# Designing a minibinder against an ArsR-family regulator

The surface covered by the binder is largely helical and mixes hydrophobic side chains with polar and charged ones. It is formed by segments near the two ends of the target, an ArsR-family DNA-binding transcriptional regulator from Pseudomonadota.

Target: MTSDGLLQHLPAQALEHIASYFRTLSETTRLRILNVLRAGPCSVGEIAEKVESSPANVSRHLLLLAQQGLVTRESRGNSVFYSVADPSIFALCDLVCNQVAQRWEAHDSQREAFDQARKQAKKRG

Starting binder, 94 residues: SYPSIEEQAKEILKEGEKAFKKIEKKLSGEDRKELQKKFINFLIFIAMLEFLVQNFDDLSKEEKEKQFSKYSKEIFDIFIDQIEKIEERAKKKQ

A model of the two together, with the target as the first chain:
């Protein structure tokens, strides 16, 4: 095994974790739940209110997120609270969301017509 | 201006491993296990970032390098914060 390629030589188990994370993130309600939890821990009821879904449906999605280690559950007295297990997930979410926004702007016919010389598309550097 | 993504990934993983090993040798038991889990997650998130950035067909090579630089630093800073908190908590137990 070479020392040069952790990212080029991922063991099968690591690839399975990555695939599982992507599968779990491929659902809009779960993305909304993660976005709510970005501001801090929330109870099922608070999440349900903010994502405008039933507590039962939210609980089902939270279980799936917790099974993948994307959220953690903590009892606080008589209530259960959920929080994001590792906020690094938001760096990936921000990357994807920013690229979607940029693609939408890039497909604007105004912008496409203006951008003949990519080097002349107003250098920001 | 920005190194290649491969060069950046190698460097940030090297720096992360260095920080991990520095703290790991000071820990035992559950604290060490928690630290190891955070390090594995760090490796996974860097790998996921590299995969996502490389698959953005509409970005130039330079733009891909810039995006990787930005988000890998965020992931790294989160990882460092996490392991420092574990170390701090472990010192209070002594």
């Amino acid at each position: 095994m070479t020392s040069d390629g952790l990212l080029q030589h991922l063991p099968a188990q690591a690839l399975e974790h990555i695939a599982s994370y992507f599968r779990t993130l491929s659902e809009t309600t779960r993305l909304r739940i993660l976005n709510v939890l970005r501001a801090g821990p929330c109870s099922v009821g608070e999440i349900a209110e903010k994502v405008e879904s039933s507590p039962a449906n939210v609980s089902r999605h939270l279980l799936l997120l917790a099974q993948q280690g994307l959220v953690t559950r903590e009892s606080r007295g008589n209530s259960v609270f959920y929080s994001v297990a590792d906020p690094s997930i938001f760096a990936l979410c921000d990357l994807v969301c920013n690229q979607v926004a940029q693609r939408w702007e890039a497909h604007d016919s105004q912008r496409e017509a203006f951008d003949q010389a990519r080097k002349q598309a107003k250098k920001r550097g | 201006s920005y190194p290649s993504i491969e060069e950046q990934a190698k460097e940030i993983l090297k720096e992360g491993e260095k920080a991990f090993k520095k703290i790991e040798k000071k820990l035992s038991g559950e604290d060490r296990k928690e630290l190891q889990k955070k390090f594995i997650n760090f490796l996974i998130f860097i790998a996921m970032l590299e995969f996502l950035v490389q698959n953005f067909d509409d970005l130039s090579k330079e733009e891909k390098e810039k995006q990787f630089s930005k988000y890998s630093k965020e992931i790294f800073d989160i990882f460092i914060d996490q392991i420092e908190k574990i170390e701090e908590r472990a010192k209070k137990k002594q």

All structures and binding outcomes here are computed predictions, not measurements. Each trial edits the best design so far and is compared with it. Residues belong to the binder unless marked as the target's.

## Trial 1: F45L + E74K

F45L + E74K gives a poorer predicted binder. F45, in helix 2, packs against target Y21, D86, S88, I89 and L92, while the smaller leucine keeps only L92. In helix 3, E74K removes a negative charge near target D94, which should help, so the lost ring is the likelier cause.

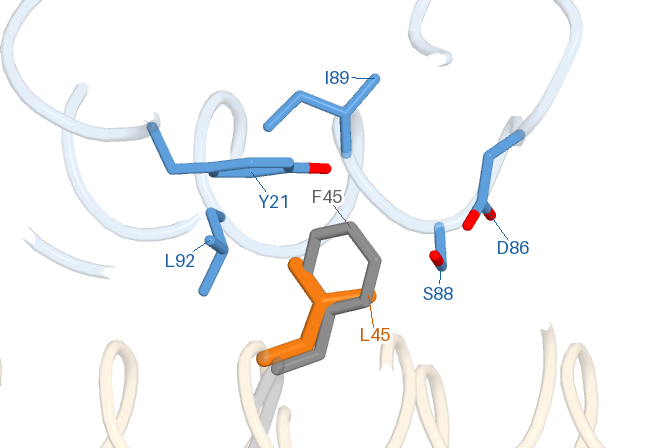
F45L beside target Y21, D86, S88, I89 and L92, with the old side chain gray, the new one orange and target residues blue. The close-ups each come from a single predicted structure, whose polar contacts are dashed; a bond that most other predictions lack is treated as absent in the text.

## Trial 2: F51L + L52A

Predicted affinity is lower with F51L + L52A, both in helix 2. L51 keeps target F22 and adds target L7. Alanine, however, is too short to reproduce the packing of L52 against target F22 and L92, and probably leaves a gap.

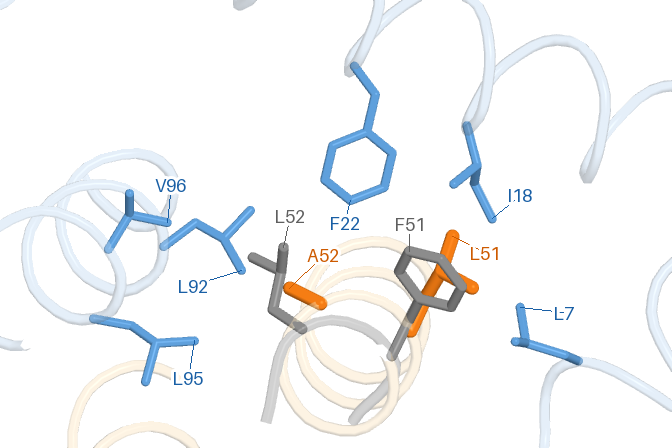
L52A and F51L near target L7, F22 and L92.

## Trial 3: E6K + L13E

E6K + L13E, in helix 1, lowers predicted affinity. Position 6 makes no lasting contact with either charge. L13 rests on target L6, and glutamate, a poor partner for leucine, gives up that contact, which may explain the drop.

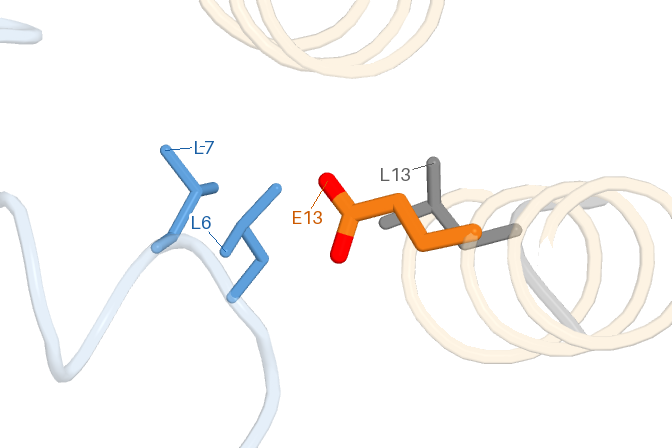
L13E near target L6 and L7.

## Trial 4: I44L + A47F

With I44L + A47F, predicted affinity is essentially unchanged. Leucine loosens the contact of position 44 with target H17. A47 grazes target L7, L10 and I18, and the larger phenylalanine only grazes L10, so added bulk brings no new packing.

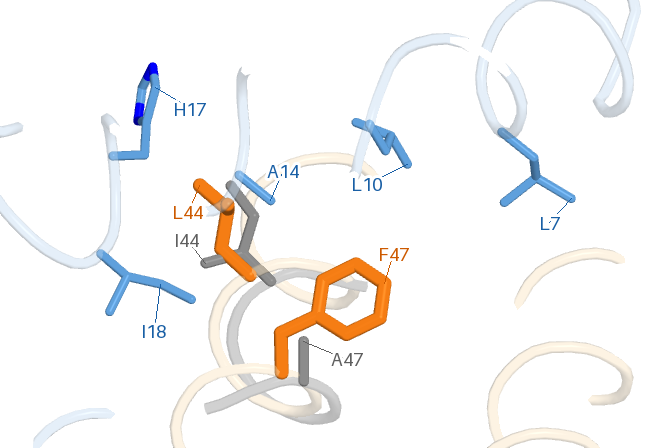
A47F and I44L near target L7, L10, H17 and I18.

## Trial 5: M48Y + F56E

M48Y + F56E makes a far poorer predicted binder. M48 lies against target I18, Y21, F22 and L92, and F56, in the loop after helix 2, covers target L95, V96 and Q99. Both edits bring polar groups to mostly hydrophobic sites, but the modelled pose is too uncertain to read new contacts.

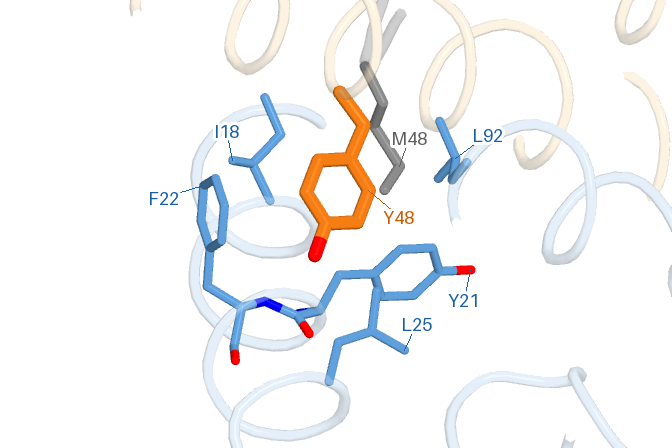
M48Y among target I18, Y21, F22 and L92.

## Trial 6: L43M + M48Y

Predicted affinity falls with L43M + M48Y. Position 43 loses its hold on target L6, while Y48 keeps methionine's partners. The rigid ring may fit less well than a flexible chain, though the lost contact could also be responsible.

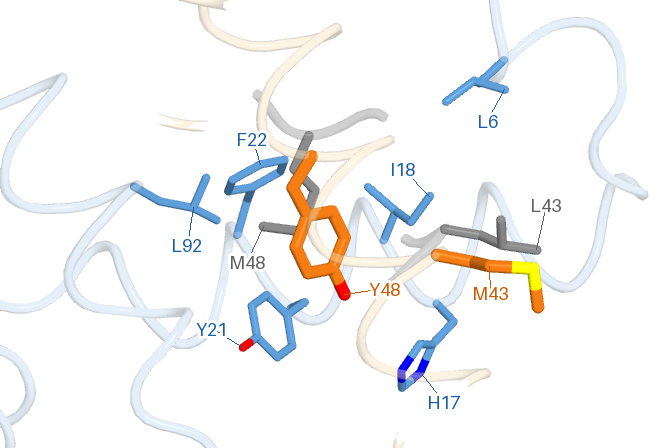
M48Y and L43M near target L6, I18, Y21, F22 and L92.

## Trial 7: F56Q + I78H

F56Q + I78H is a poorer predicted binder. Glutamine keeps target Q99 but releases L95 and V96, and nearby L59 loses target Q99. H78, in helix 3, still meets target P87. As with glutamate, a polar residue at 56 seems a poor cover for this hydrophobic patch.

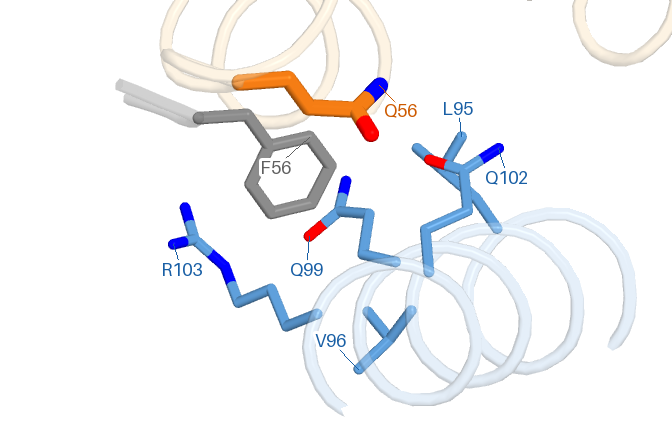
F56Q beside target L95, V96 and Q99.

## Trial 8: F45N + I75L

F45N + I75L reduces predicted affinity. Asparagine trades the ring's broad packing for a hydrogen bond to target S88, and L49, F51 and L52 also lose contacts. L75 keeps target S88 but loses A91. The hydrogen bond apparently cannot repay so much lost packing.

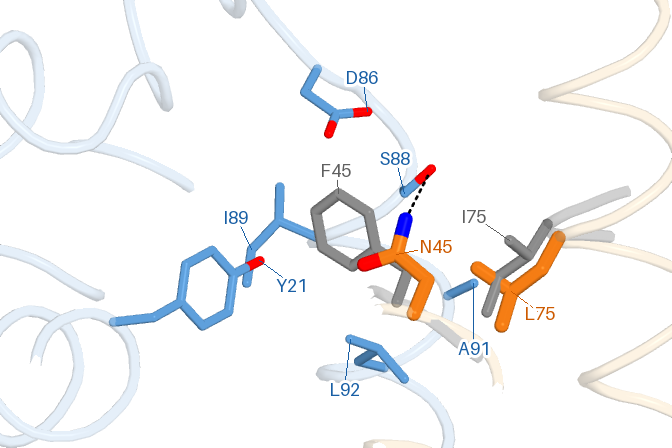
F45N and I75L near target Y21, S88, A91 and L92.

## Trial 9: K10S + Q82S

K10S + Q82S leaves predicted affinity about level. K10 only brushes target D4, and Q82 brushes target D86 and P87. Neither serine makes a steady contact, but there seems to have been little to lose.

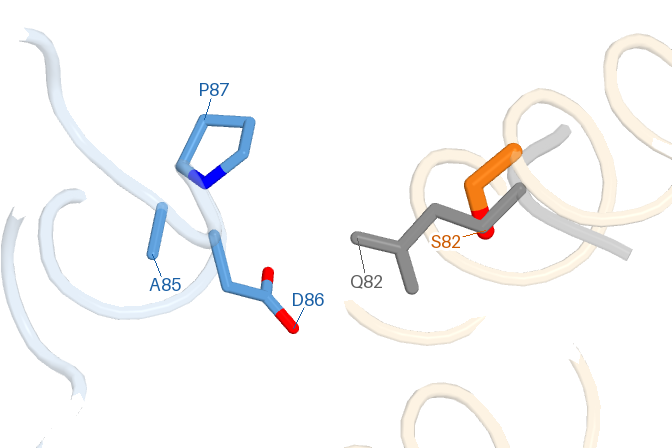
Q82S near target A85, D86 and P87.

## Trial 10: A9I + I40Q

A9I + I40Q yields a better predicted binder and becomes the best design so far. In helix 1, isoleucine reaches target L6, which alanine did not, and I44 now packs against target Y21. Position 40 has no steady contact before or after. The added hydrophobic packing plausibly helps, although neither edit is tested alone.

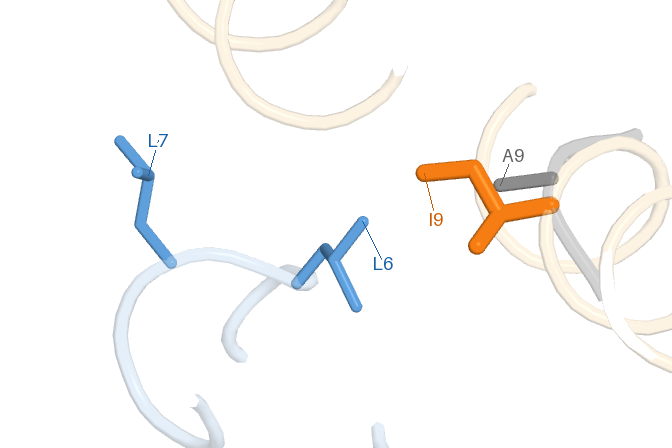
A9I beside target L6 and L7.

## Trial 11: F45Y + F51A

Predicted affinity holds steady with F45Y + F51A, and the edits are not kept. Tyrosine retains target D86, S88, I89 and L92, though both it and I44 lose target Y21. A51 gives up target F22 and barely reaches L7. This suggests that a ring matters at 45 but is dispensable at 51.

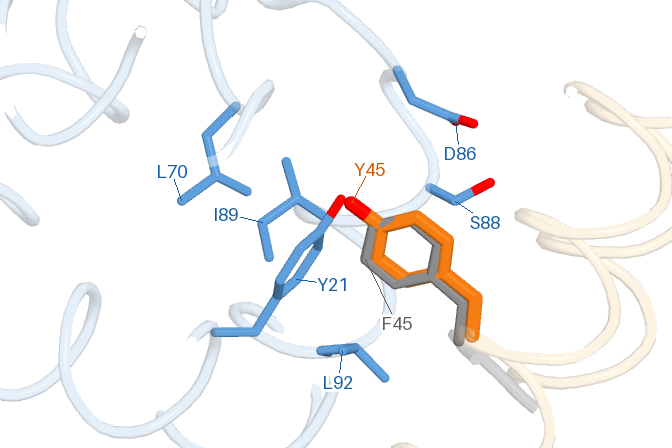
F45Y among target Y21, D86, S88, I89 and L92.

## Trial 12: N41M + Q82H

N41M + Q82H makes no clear difference to predicted affinity. Methionine turns a glancing contact with target Y21 into packing, and H82 only skims target D86. Meanwhile F45 loses target Y21, M48 loses target I18 and L13 loses target L6, so gains and losses may cancel.

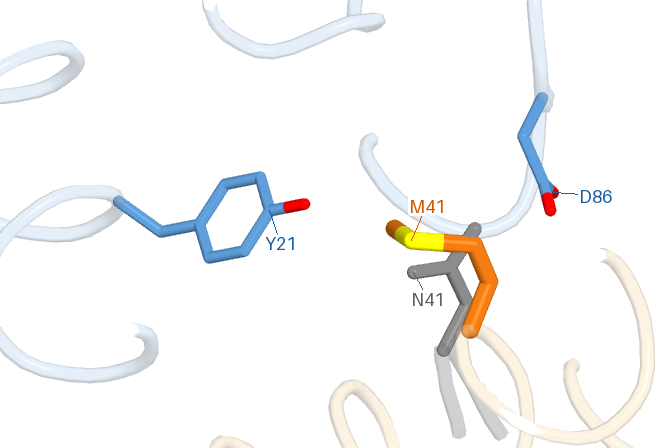
N41M near target Y21 and D86.

## Trial 13: F51Y + I78F

F51Y + I78F is a comparable predicted binder. Y51 keeps target L7 and F22, and F78 keeps target P87 and S88. Both sites appear to accept a larger side chain without gaining from it.

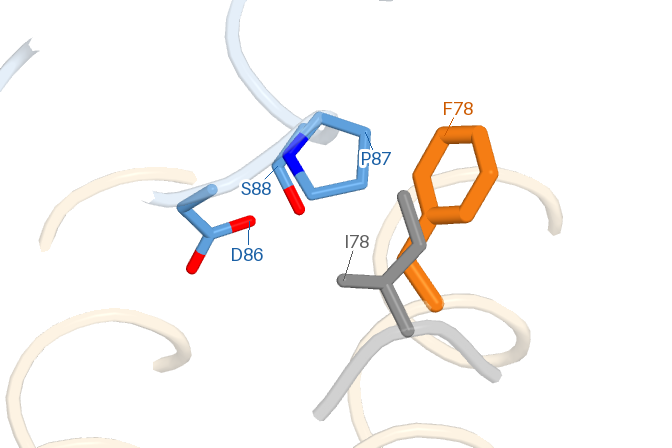
I78F beside target D86, P87 and S88.

## Trial 14: F45S + Q67I

Predicted affinity is much lower with F45S + Q67I. Serine hydrogen-bonds to target S88 but abandons the ring's packing. In helix 3, I67 only grazes target L95, where glutamine packed, and L13, I46 and A47 lose target L6. Emptying the site at 45 is again a likely contributor.

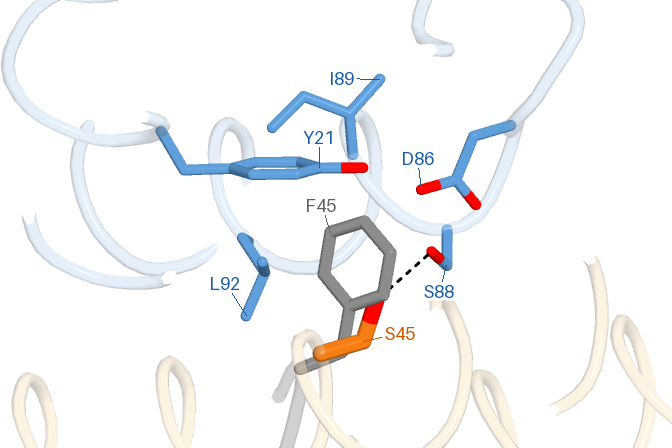
F45S among target Y21, D86, S88, I89 and L92.

## Trial 15: D58N + I78P

D58N + I78P is a poorer predicted binder. Neutral asparagine loses the loop's salt bridge to target R103. Proline keeps target P87, loses S88 and may distort helix 3. Either edit could outweigh the new hydrogen bonds from N41 to target Y21 and from Q82 to the backbone of target A85.

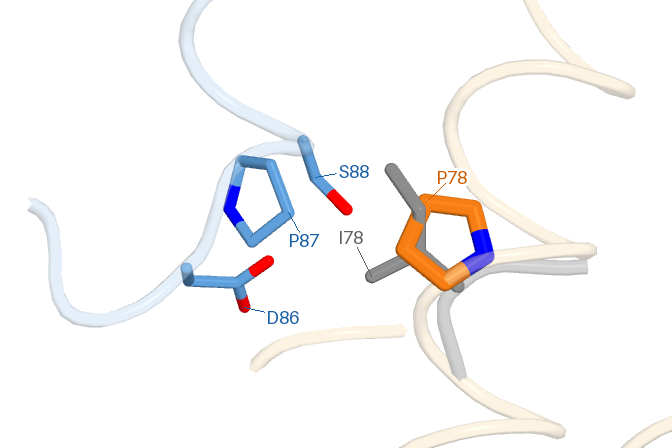
I78P near target D86, P87 and S88.

## Trial 16: I44M + F51I

Predicted affinity is higher with I44M + F51I, and both edits are kept. M44 retains target Y21 but loses I18, while I51 retains target F22 but loses L7. Q82 gains a hydrogen bond to target D86. That bond may help, but the contacts do not clearly explain the gain.

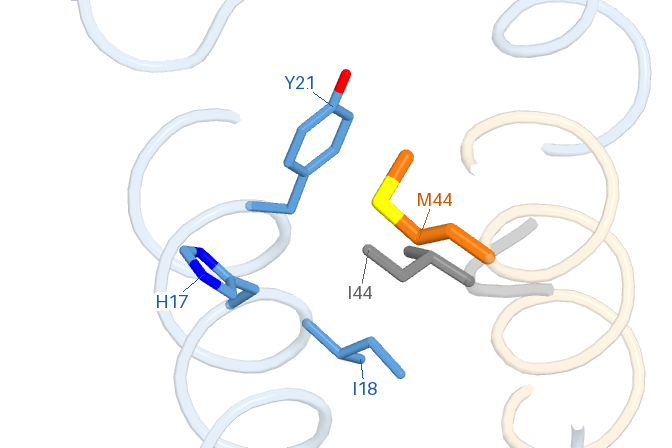
I44M near target H17, I18 and Y21.

## The final design

The best design overall carries A9I + I40Q + I44M + F51I. It is a far better predicted binder than the start, with a confidently modelled interface.

Final binder: SYPSIEEQIKEILKEGEKAFKKIEKKLSGEDRKELQKKFQNFLMFIAMLEILVQNFDDLSKEEKEKQFSKYSKEIFDIFIDQIEKIEERAKKKQ

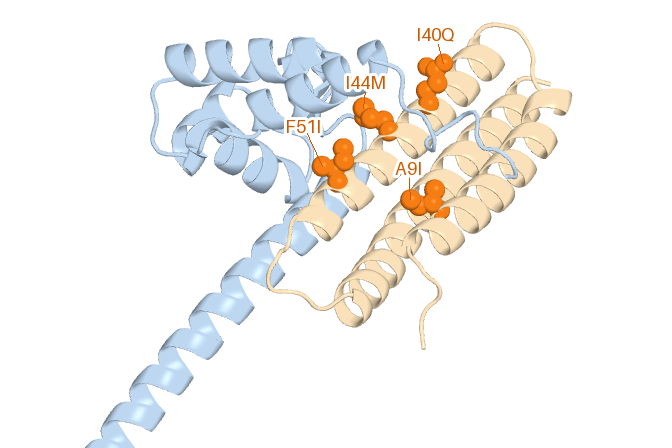
The final complex, with the target pale blue, the binder pale orange and side chains that differ from the start as orange spheres.

## What this target wants

The predictions favor a hydrophobic face on helix 2, laid against target I18, Y21, F22, L92, L95 and V96. They favor an aromatic ring at 45, methionine at 48 and leucine at 52, followed by phenylalanine at 56 and an acidic residue at 58, opposite target R103. Position 51 is tolerant, and the best design pairs isoleucine there with methionine at 44.

Helix 3 completes the modelled interface. Y71, never edited, packs against target A91, D94 and L95 and hydrogen-bonds to N98, while hydrophobic side chains at 75 and 78 cover target P87, S88 and A91. In helix 1, hydrophobic residues at 9 and 13 seem preferable, though neither contacts target L6 steadily in the final model.

The predictions argue against nonaromatic, smaller residues at 45, tyrosine at 48, alanine at 52, polar residues at 56, a neutral residue at 58 and proline at 78. Because every edit comes paired with another, each of these preferences remains an inference.